# Side-chain swaps in a nanobody against an XRE-family regulator

The target is a transcriptional regulator from Armatimonadia with an XRE-family helix-turn-helix domain, and the sequence shown may be only one domain of the protein. The site spans helices and adjoining loops, mixing nonpolar, polar and charged side chains.

Target sequence: MPRGDTRLRTESGQLNQIAERLRARRRVLKLTQEQLCGRLADVTSSRWIAARKEIVHLEAGTRIVSDLELLALAQALDCPPNWLLTGEEATPKTSA

Starting nanobody: EVQLLESGGGLVQPGGSLRLSCAASGFFFSYYNMSWVRQAPGKGPEWVSGINVLLEETYYADSVKGRFTISRDNSKNTLYLQMNSLRAEDTAVYYCARVPNPMKGSTIQYRGQGTLVTVSS

Predicted complex (target, then binder):
């Protein structure tokens, strides 16, 4: 029943809008999905011990992402949270 | 370019106090876990304290609990270590570090040049 699903979705039907950038950034860093899980455990002091399947679903856009999870992912991937969320960069003041 | 610049070290007598500062630039300071690590002359590095920014939690090595306090000021991009009741064994170069895991000695992503603390009569 299509009216039973009240979850907010992207136009393409995804439950998050970070999926493509998450995958792209992980691959730039040459991390496996399991290695990303390890980083998530590190940066959250073991409060998020993610299974590799969770990363698979996040990268497929079939799992929602909470704001706390977004912040943890951004730290683990060394990128700004707003870049993951929208693709727009916000960088700290630097010599560049 | 990530930069971490420690300051506030010096010569102090046993029982004295110092506050170390670490000025951060080149990254969004408020989003990253941080730690203090020290290295005494002729010894390996020793984790001292850390802060988890997501959880807003602080952690301390047993050797410094009750005497040292880690804190930060996000508006100044600065990490602090308040050191009280200093002992000769606290003599070391102190490094500020950006780290994934702030609860223990672990991988250091970036660290500064260090600031020397000497505790001597």
């Amino acid at each position: 029943m299509p009216r039973g699903d009240t979850r907010l979705r992207t136009e393409s039907g995804q439950l998050n809008q970070i999926a493509e950038r998450l995958r792209a950034r992980r691959r730039v860093l040459k991390l496996t999905q399991e290695q990303l899980c390890g980083r998530l455990a590190d940066v959250t002091s073991s409060r998020w011990i993610a299974a590799r399947k969770e990363i698979v679903h996040l990268e497929a856009g079939t799992r929602i992402v909470s704001d706390l999870e977004l912040l943890a992912l951004a730290q683990a991937l060394d990128c700004p949270p707003n870049w993951l969320l929208t693709g727009e960069e916000a960088t700290p003041k630097t010599s560049a | 370019e990530v930069q971490l610049l420690e300051s506030g070290g010096g010569l102090v007598q046993p029982g004295g106090s110092l506050r170390l500062s670490c000025a951060a630039s080149g990254f969004f300071f408020s989003y990253y876990n941080m730690s203090w690590v020290r290295q005494a002359p002729g010894k390996g590095p020793e984790w001292v304290s850390g802060i988890n920014v997501l959880l807003e939690e602080t952690y301390y090595a047993d050797s410094v609990k009750g005497r040292f306090t880690i804190s930060r000021d996000n508006s100044k991009n600065t990490l602090y270590l308040q050191m009280n009741s200093l002992r000769a064994e606290d003599t070391a170069v102190y490094y500020c570090a950006r780290v994934p895991n702030p609860m223990k000695g672990s991988t250091i992503q970036y660290r500064g040049q260090g600031t020397l603390v000497t505790v001597s009569s």

Numbering is sequential along each chain and follows no antibody scheme. Every swap is made in the nanobody, using the best design so far, called the template. All structures and outcomes reflect how a computer model sees the interface, and none is a laboratory measurement.

## Isoleucine in place of Phe28, valine in place of Leu54

Problem: Phe28 in CDR1 lies against target Pro80, Ala90, Thr91 and Pro92, while Leu54 in CDR2 meets target Leu71. How do two smaller side chains fare?

Solution: The calculation favors the pair, and this design becomes the template. Ile28 keeps only target Pro80, Val54 touches target Leu71 and Ala72, and the binder's Leu55 gains target Thr44. Valine may fit the helix better, but neither swap can be credited alone.

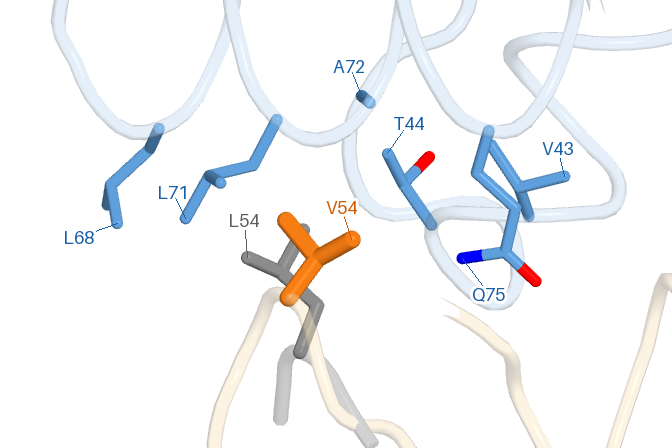
Valine (orange) in place of Leu54 (gray), with target residues including Leu71 and Ala72 in blue. Here and below, any dashes link polar atoms that lie close in one sampled model; the text follows the consensus of the predictions, so the two can differ.

## Leucine in place of Ile28, glutamate in place of Arg98

Problem: Ile28 touches target Pro80, and Arg98 in CDR3 forms a salt bridge with target Asp78. What follows from changing both?

Solution: The swaps are expected to hurt. Leu28 still touches target Pro80 and the binder's Tyr31 gains target Leu71, but Glu98 has no lasting partner. The lost salt bridge is the likelier cause, though it is not tested separately.

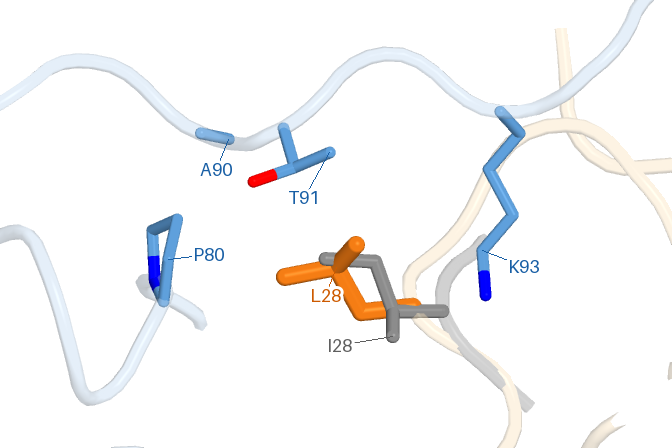
Leucine in place of Ile28, near target Pro80, Ala90 and Thr91.

## Tyrosine in place of Met103

Problem: Met103 in CDR3 rests on target Ser45, a loop residue. Does an aromatic ring suit this spot?

Solution: The design is strongly disfavored. Tyr103 only grazes the serine, perhaps because a rigid ring cannot settle where flexible methionine does.

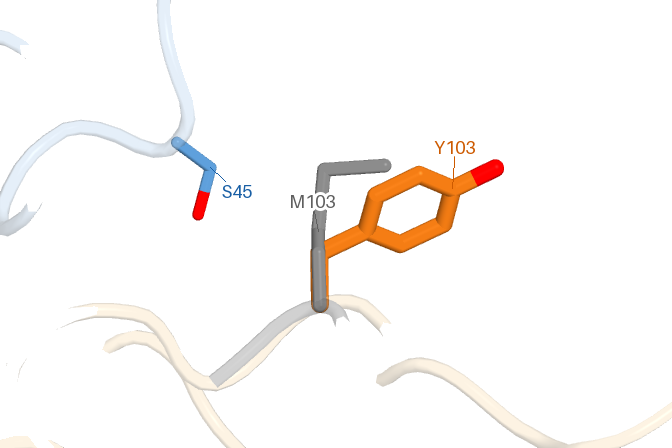
Tyrosine in place of Met103, beside target Ser45.

## Glutamine in place of Asn52

Problem: Asn52 in CDR2 hydrogen-bonds to target Ser45 and the backbone of target Val43. What does a longer amide do?

Solution: It is expected to hurt badly, and the model cannot place the nanobody with confidence. The extra methylene probably pushes the amide out of position for those bonds.

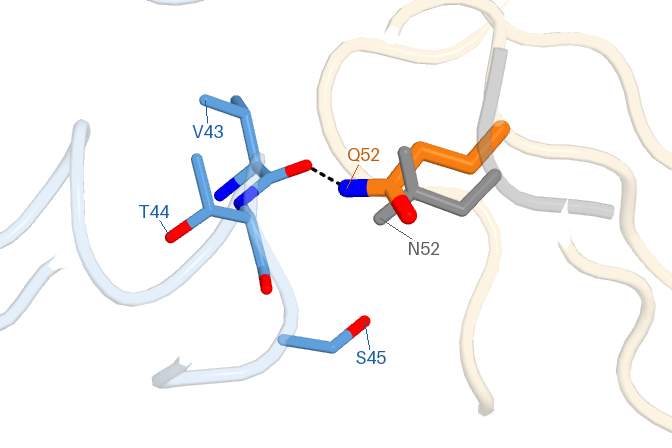
Glutamine in place of Asn52, near target Val43, Thr44 and Ser45.

## Aspartate in place of Asn52, isoleucine in place of Val54

Problem: Asn52 bonds to target Val43 and Ser45, and Val54 touches target Leu71 and Ala72. How does adding a charge and a little bulk turn out?

Solution: The calculation heavily disfavors the pair and finds no reliable arrangement. Aspartate lacks asparagine's hydrogen-bond donor, which may matter, but this design alone cannot separate the swaps.

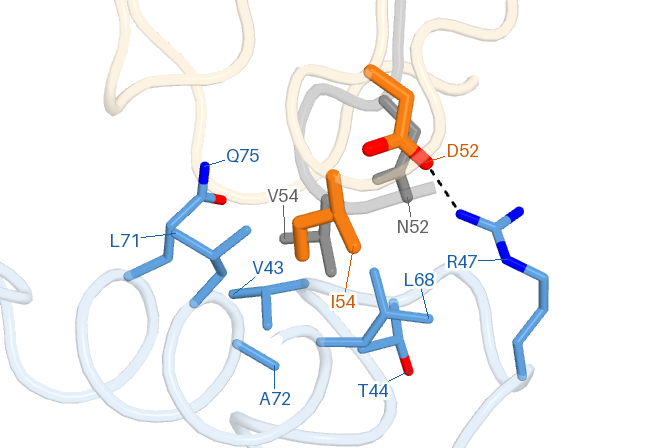
Aspartate in place of Asn52 and isoleucine in place of Val54, near target Val43, Leu71 and Ala72.

## Glutamine in place of Tyr59

Problem: In this template, Tyr59 in CDR2 only brushes target Ser45. What happens with a smaller polar residue?

Solution: The swap is strongly disfavored, and the binding position becomes uncertain. So light a contact does not explain so large an effect, although tyrosine does hydrogen-bond to that serine in the starting design.

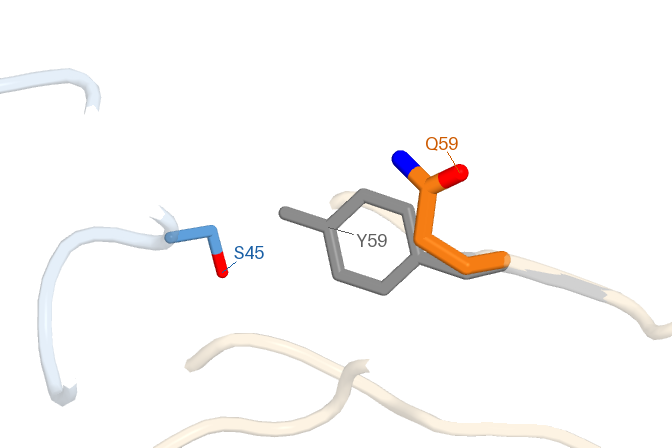
Glutamine in place of Tyr59, overlaid on the template's pose beside target Ser45.

## Isoleucine in place of Val54

Problem: Val54 sits against target Leu71 and Ala72. What does one more carbon do by itself?

Solution: It is expected to help, and Ile54 joins the template. It keeps both contacts and reaches target Val43, while the binder's Leu55 loses target Thr44. Isoleucine probably fills the nonpolar patch more fully. This result also points to Asp52 as the trouble in the earlier pair.

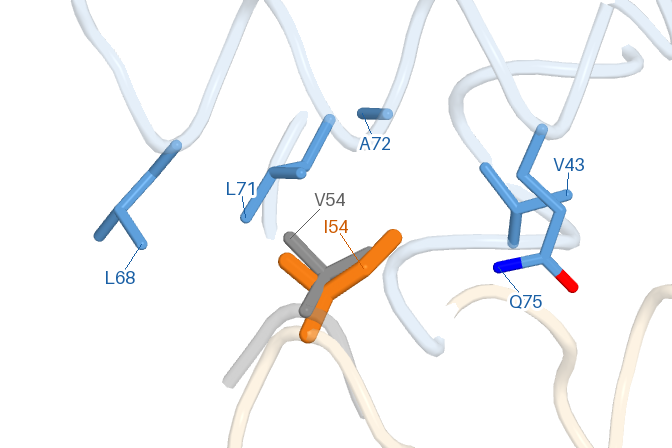
Isoleucine in place of Val54, among target Val43, Leu68, Leu71 and Ala72.

## Phenylalanine in place of Tyr31, glycine in place of Pro102

Problem: Tyr31 in CDR1 leans on target Pro81 and bonds through its own backbone to target Gln75. Pro102 in CDR3 skims target Asp42 and Ser45. What comes of trimming both?

Solution: Together the swaps are expected to hurt greatly, and no dependable complex emerges. Glycine may loosen CDR3, or the tyrosine hydroxyl may matter, but the effects cannot be told apart.

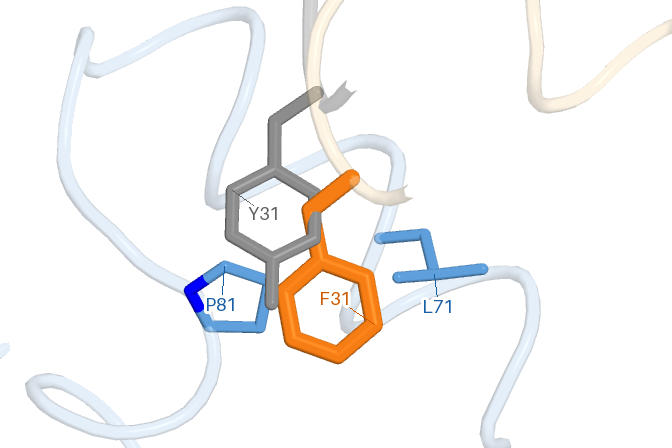
Phenylalanine in place of Tyr31, near target Leu71 and Pro81.

## Serine in place of Tyr32

Problem: Tyr32 in CDR1 lies on target Gln75 and hydrogen-bonds to target Asp78. How does a hydroxyl on a short side chain compare?

Solution: The calculation strongly disfavors it. Ser32 scarcely reaches target Gln75, although the binder's Asn33 gains a hydrogen bond there. Serine seems too short to replace either the ring's packing or the bond to the aspartate.

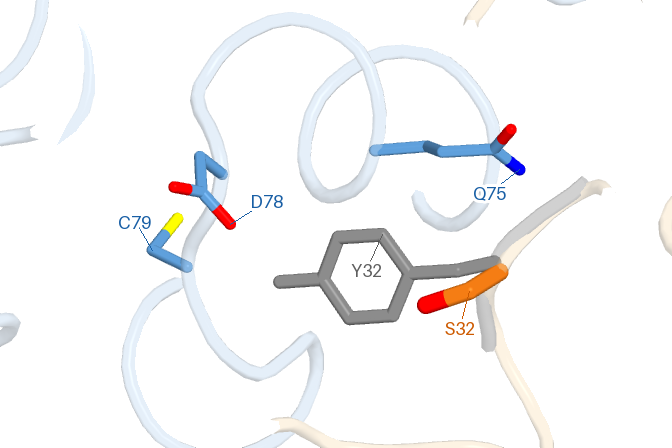
Serine in place of Tyr32, near target Gln75 and Asp78.

## Glutamine in place of Val53

Problem: Val53 in CDR2 makes glancing contact with target Gln75. What does a longer, polar side chain bring?

Solution: It is expected to hurt severely, leaving the nanobody without a convincing placement. The contacts offer little explanation, though valine may help shape CDR2.

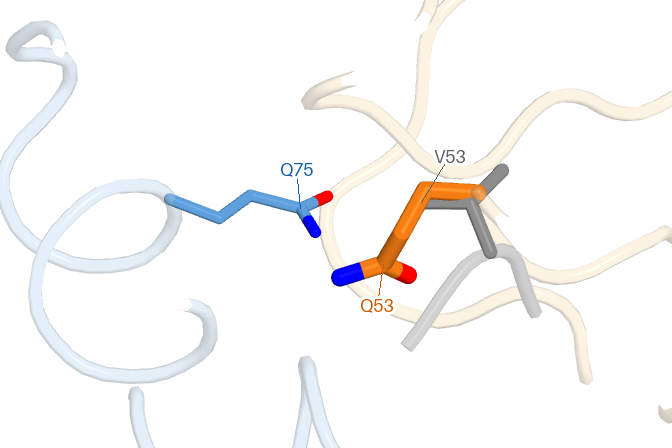
Glutamine in place of Val53, overlaid on the template's pose beside target Gln75.

## Threonine in place of Pro100

Problem: Pro100 in CDR3 lightly touches target Asp42 and Val43. How does a small branched residue fare?

Solution: The calculation rates it about level with the template, which is kept. Thr100 rests against target Val43, apparently for little net benefit.

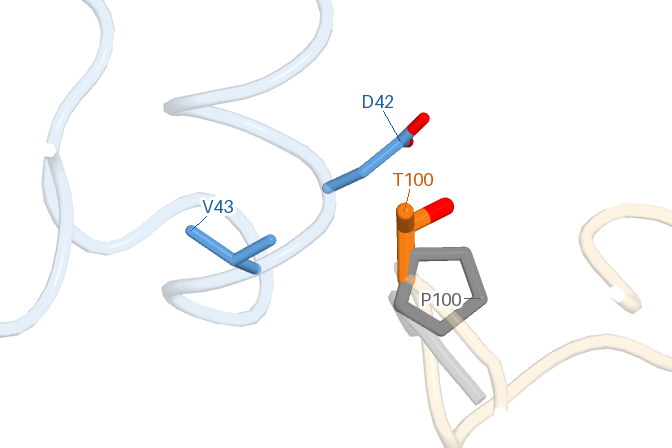
Threonine in place of Pro100, near target Asp42 and Val43.

## Leucine in place of Tyr32

Problem: Tyr32 contacts target Gln75 and bonds to target Asp78. What is the effect of a sizeable nonpolar replacement?

Solution: The design is heavily disfavored. Leu32 still covers target Gln75, and the binder's Leu55 regains target Thr44, but the bond to the aspartate is gone. Serine loses it too, suggesting that tyrosine's long reach with a hydroxyl matters.

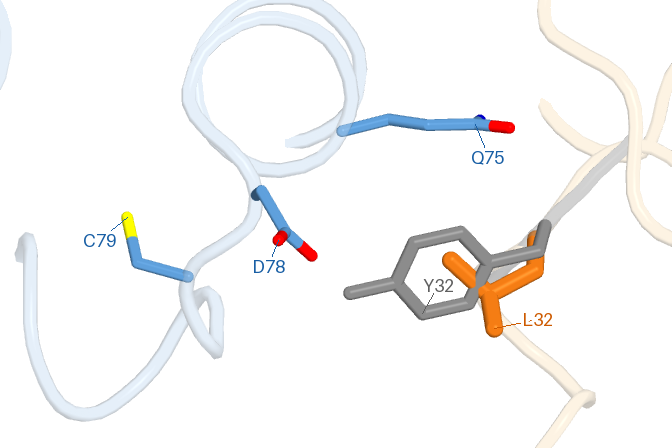
Leucine in place of Tyr32, near target Gln75 and Asp78.

## Arginine in place of Asn101

Problem: Asn101 in CDR3 sits against target Asp42. What does a positive charge do beside this acid?

Solution: It is expected to hurt a great deal. Arg101 touches the aspartate without forming a salt bridge. The contacts leave the drop unexplained, though arginine may be too long for the space.

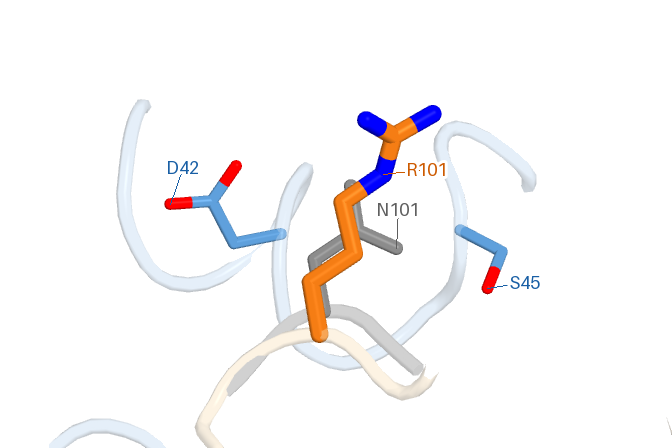
Arginine in place of Asn101, near target Asp42 and Ser45.

## Leucine in place of Asn52, aspartate in place of Asn101

Problem: Asn52 bonds to target Val43 and Ser45, while Asn101 touches target Asp42. What happens when both amides are replaced?

Solution: The pair is disfavored. Leu52 lies against target Thr44 and Ser45 without hydrogen bonds. Asp101 bonds to target Ser45 but presses against the like-charged target Asp42. The binder's Ile54 loses target Val43, and its Tyr59 loses a bond to target Ser45. Both lost bonds and charge repulsion could contribute.

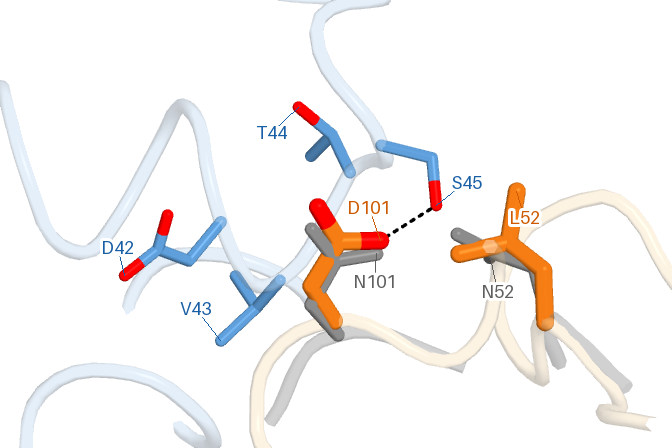
Leucine in place of Asn52 and aspartate in place of Asn101, along target Asp42 to Ser45.

## Serine in place of Tyr32, aspartate in place of Asn52

Problem: Tyr32 engages target Gln75 and Asp78, and Asn52 engages target Val43 and Ser45. How do these swaps behave together?

Solution: The calculation strongly disfavors them and yields no trustworthy pose. Both appear in earlier disfavored designs, and together they probably remove hydrogen bonds from two parts of the site.

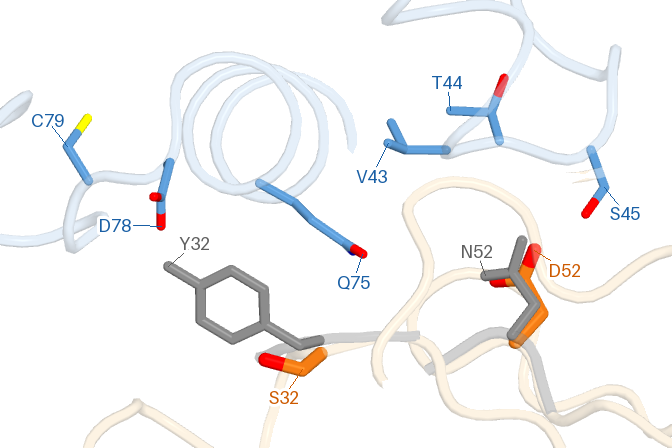
Serine in place of Tyr32 and aspartate in place of Asn52, overlaid on the template's pose near target Val43, Ser45, Gln75 and Asp78.

## Tryptophan in place of Tyr31, leucine in place of Pro100

Problem: Tyr31 meets target Gln75 and Pro81, while Pro100 brushes target Asp42 and Val43. What does more bulk at both positions do?

Solution: The predicted effect is roughly neutral, so the template stays. Trp31 keeps the backbone bond to target Gln75 and covers target Pro80 and Pro81. Leu100 reaches target Arg39 and Val43, and the binder's Asn101 gains a hydrogen bond to target Asp42. The added contacts bring no net gain, so the swaps may offset each other.

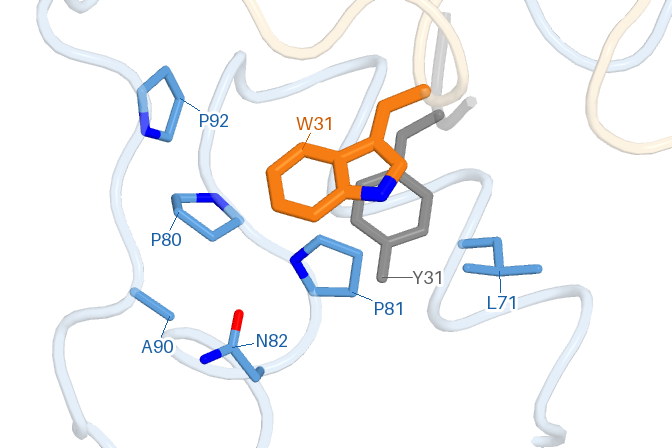
Tryptophan in place of Tyr31, near target Leu71, Pro80 and Pro81.

## Leucine in place of Pro100

Problem: Pro100 makes only faint contact with target Asp42 and Val43. How does leucine fare with the binder's Tyr31 retained?

Solution: The calculation favors it, and Leu100 is carried forward. It lies against target Arg39 and Val43, and the binder's Asn101 bonds to target Asp42, although Ile54 gives up target Val43. Leucine probably covers this helix better than proline or threonine. By comparison, Trp31 appears to cancel that benefit in the previous design.

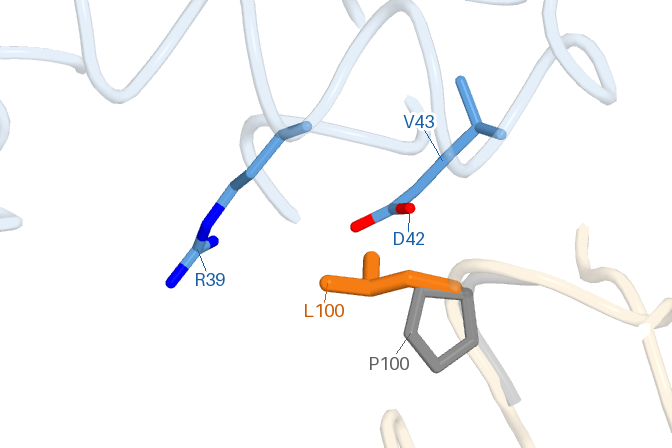
Leucine in place of Pro100, near target Arg39, Asp42 and Val43.

## What this target wants from a binder

The best design overall has isoleucine in place of Phe28, isoleucine in place of Leu54 and leucine in place of Pro100. It is strongly favored over the start, and its interface is predicted with confidence.

Final nanobody: EVQLLESGGGLVQPGGSLRLSCAASGFIFSYYNMSWVRQAPGKGPEWVSGINVILEETYYADSVKGRFTISRDNSKNTLYLQMNSLRAEDTAVYYCARVLNPMKGSTIQYRGQGTLVTVSS

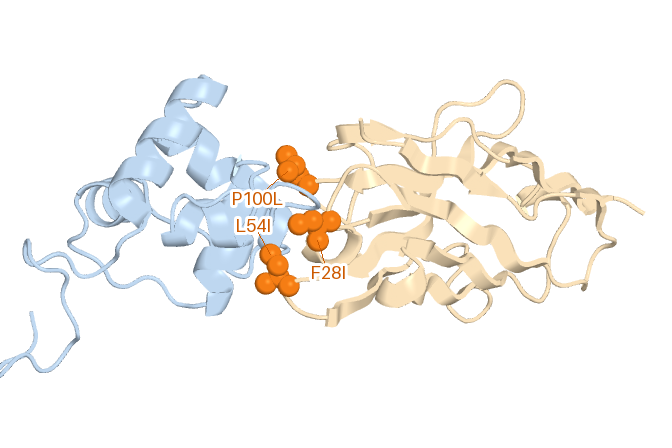
The final complex, with the target pale blue, the binder pale orange and side chains that differ from the start as orange spheres.

The predictions favor a closely fitted polar network. The binder's Tyr32 and Arg98 both engage target Asp78, while the backbones of its Tyr31 and Asn33 bond to target Gln75. Short amides suit the stretch from target Asp42 to Ser45: the binder's Asn33 and Asn52 bond to the backbone of target Val43, and its Asn101 to target Asp42. Target Ser45 takes hydrogen bonds from the binder's Asn52 and Tyr59 and contact from its Met103. Target Arg47 meets the binder's Leu55 and forms a salt bridge with its Glu57.

On the helices, the predictions favor branched nonpolar side chains: isoleucine at binder position 54 against target Leu71 and Ala72, and leucine at position 100 against target Arg39 and Val43.

They argue against removing the binder's Tyr32, lengthening or charging its Asn52, placing arginine at 101 or tyrosine at 103 and, less certainly, reversing the charge at 98. They also favor keeping the binder's Val53 and Tyr59 over glutamine, even where their modelled contacts look slight.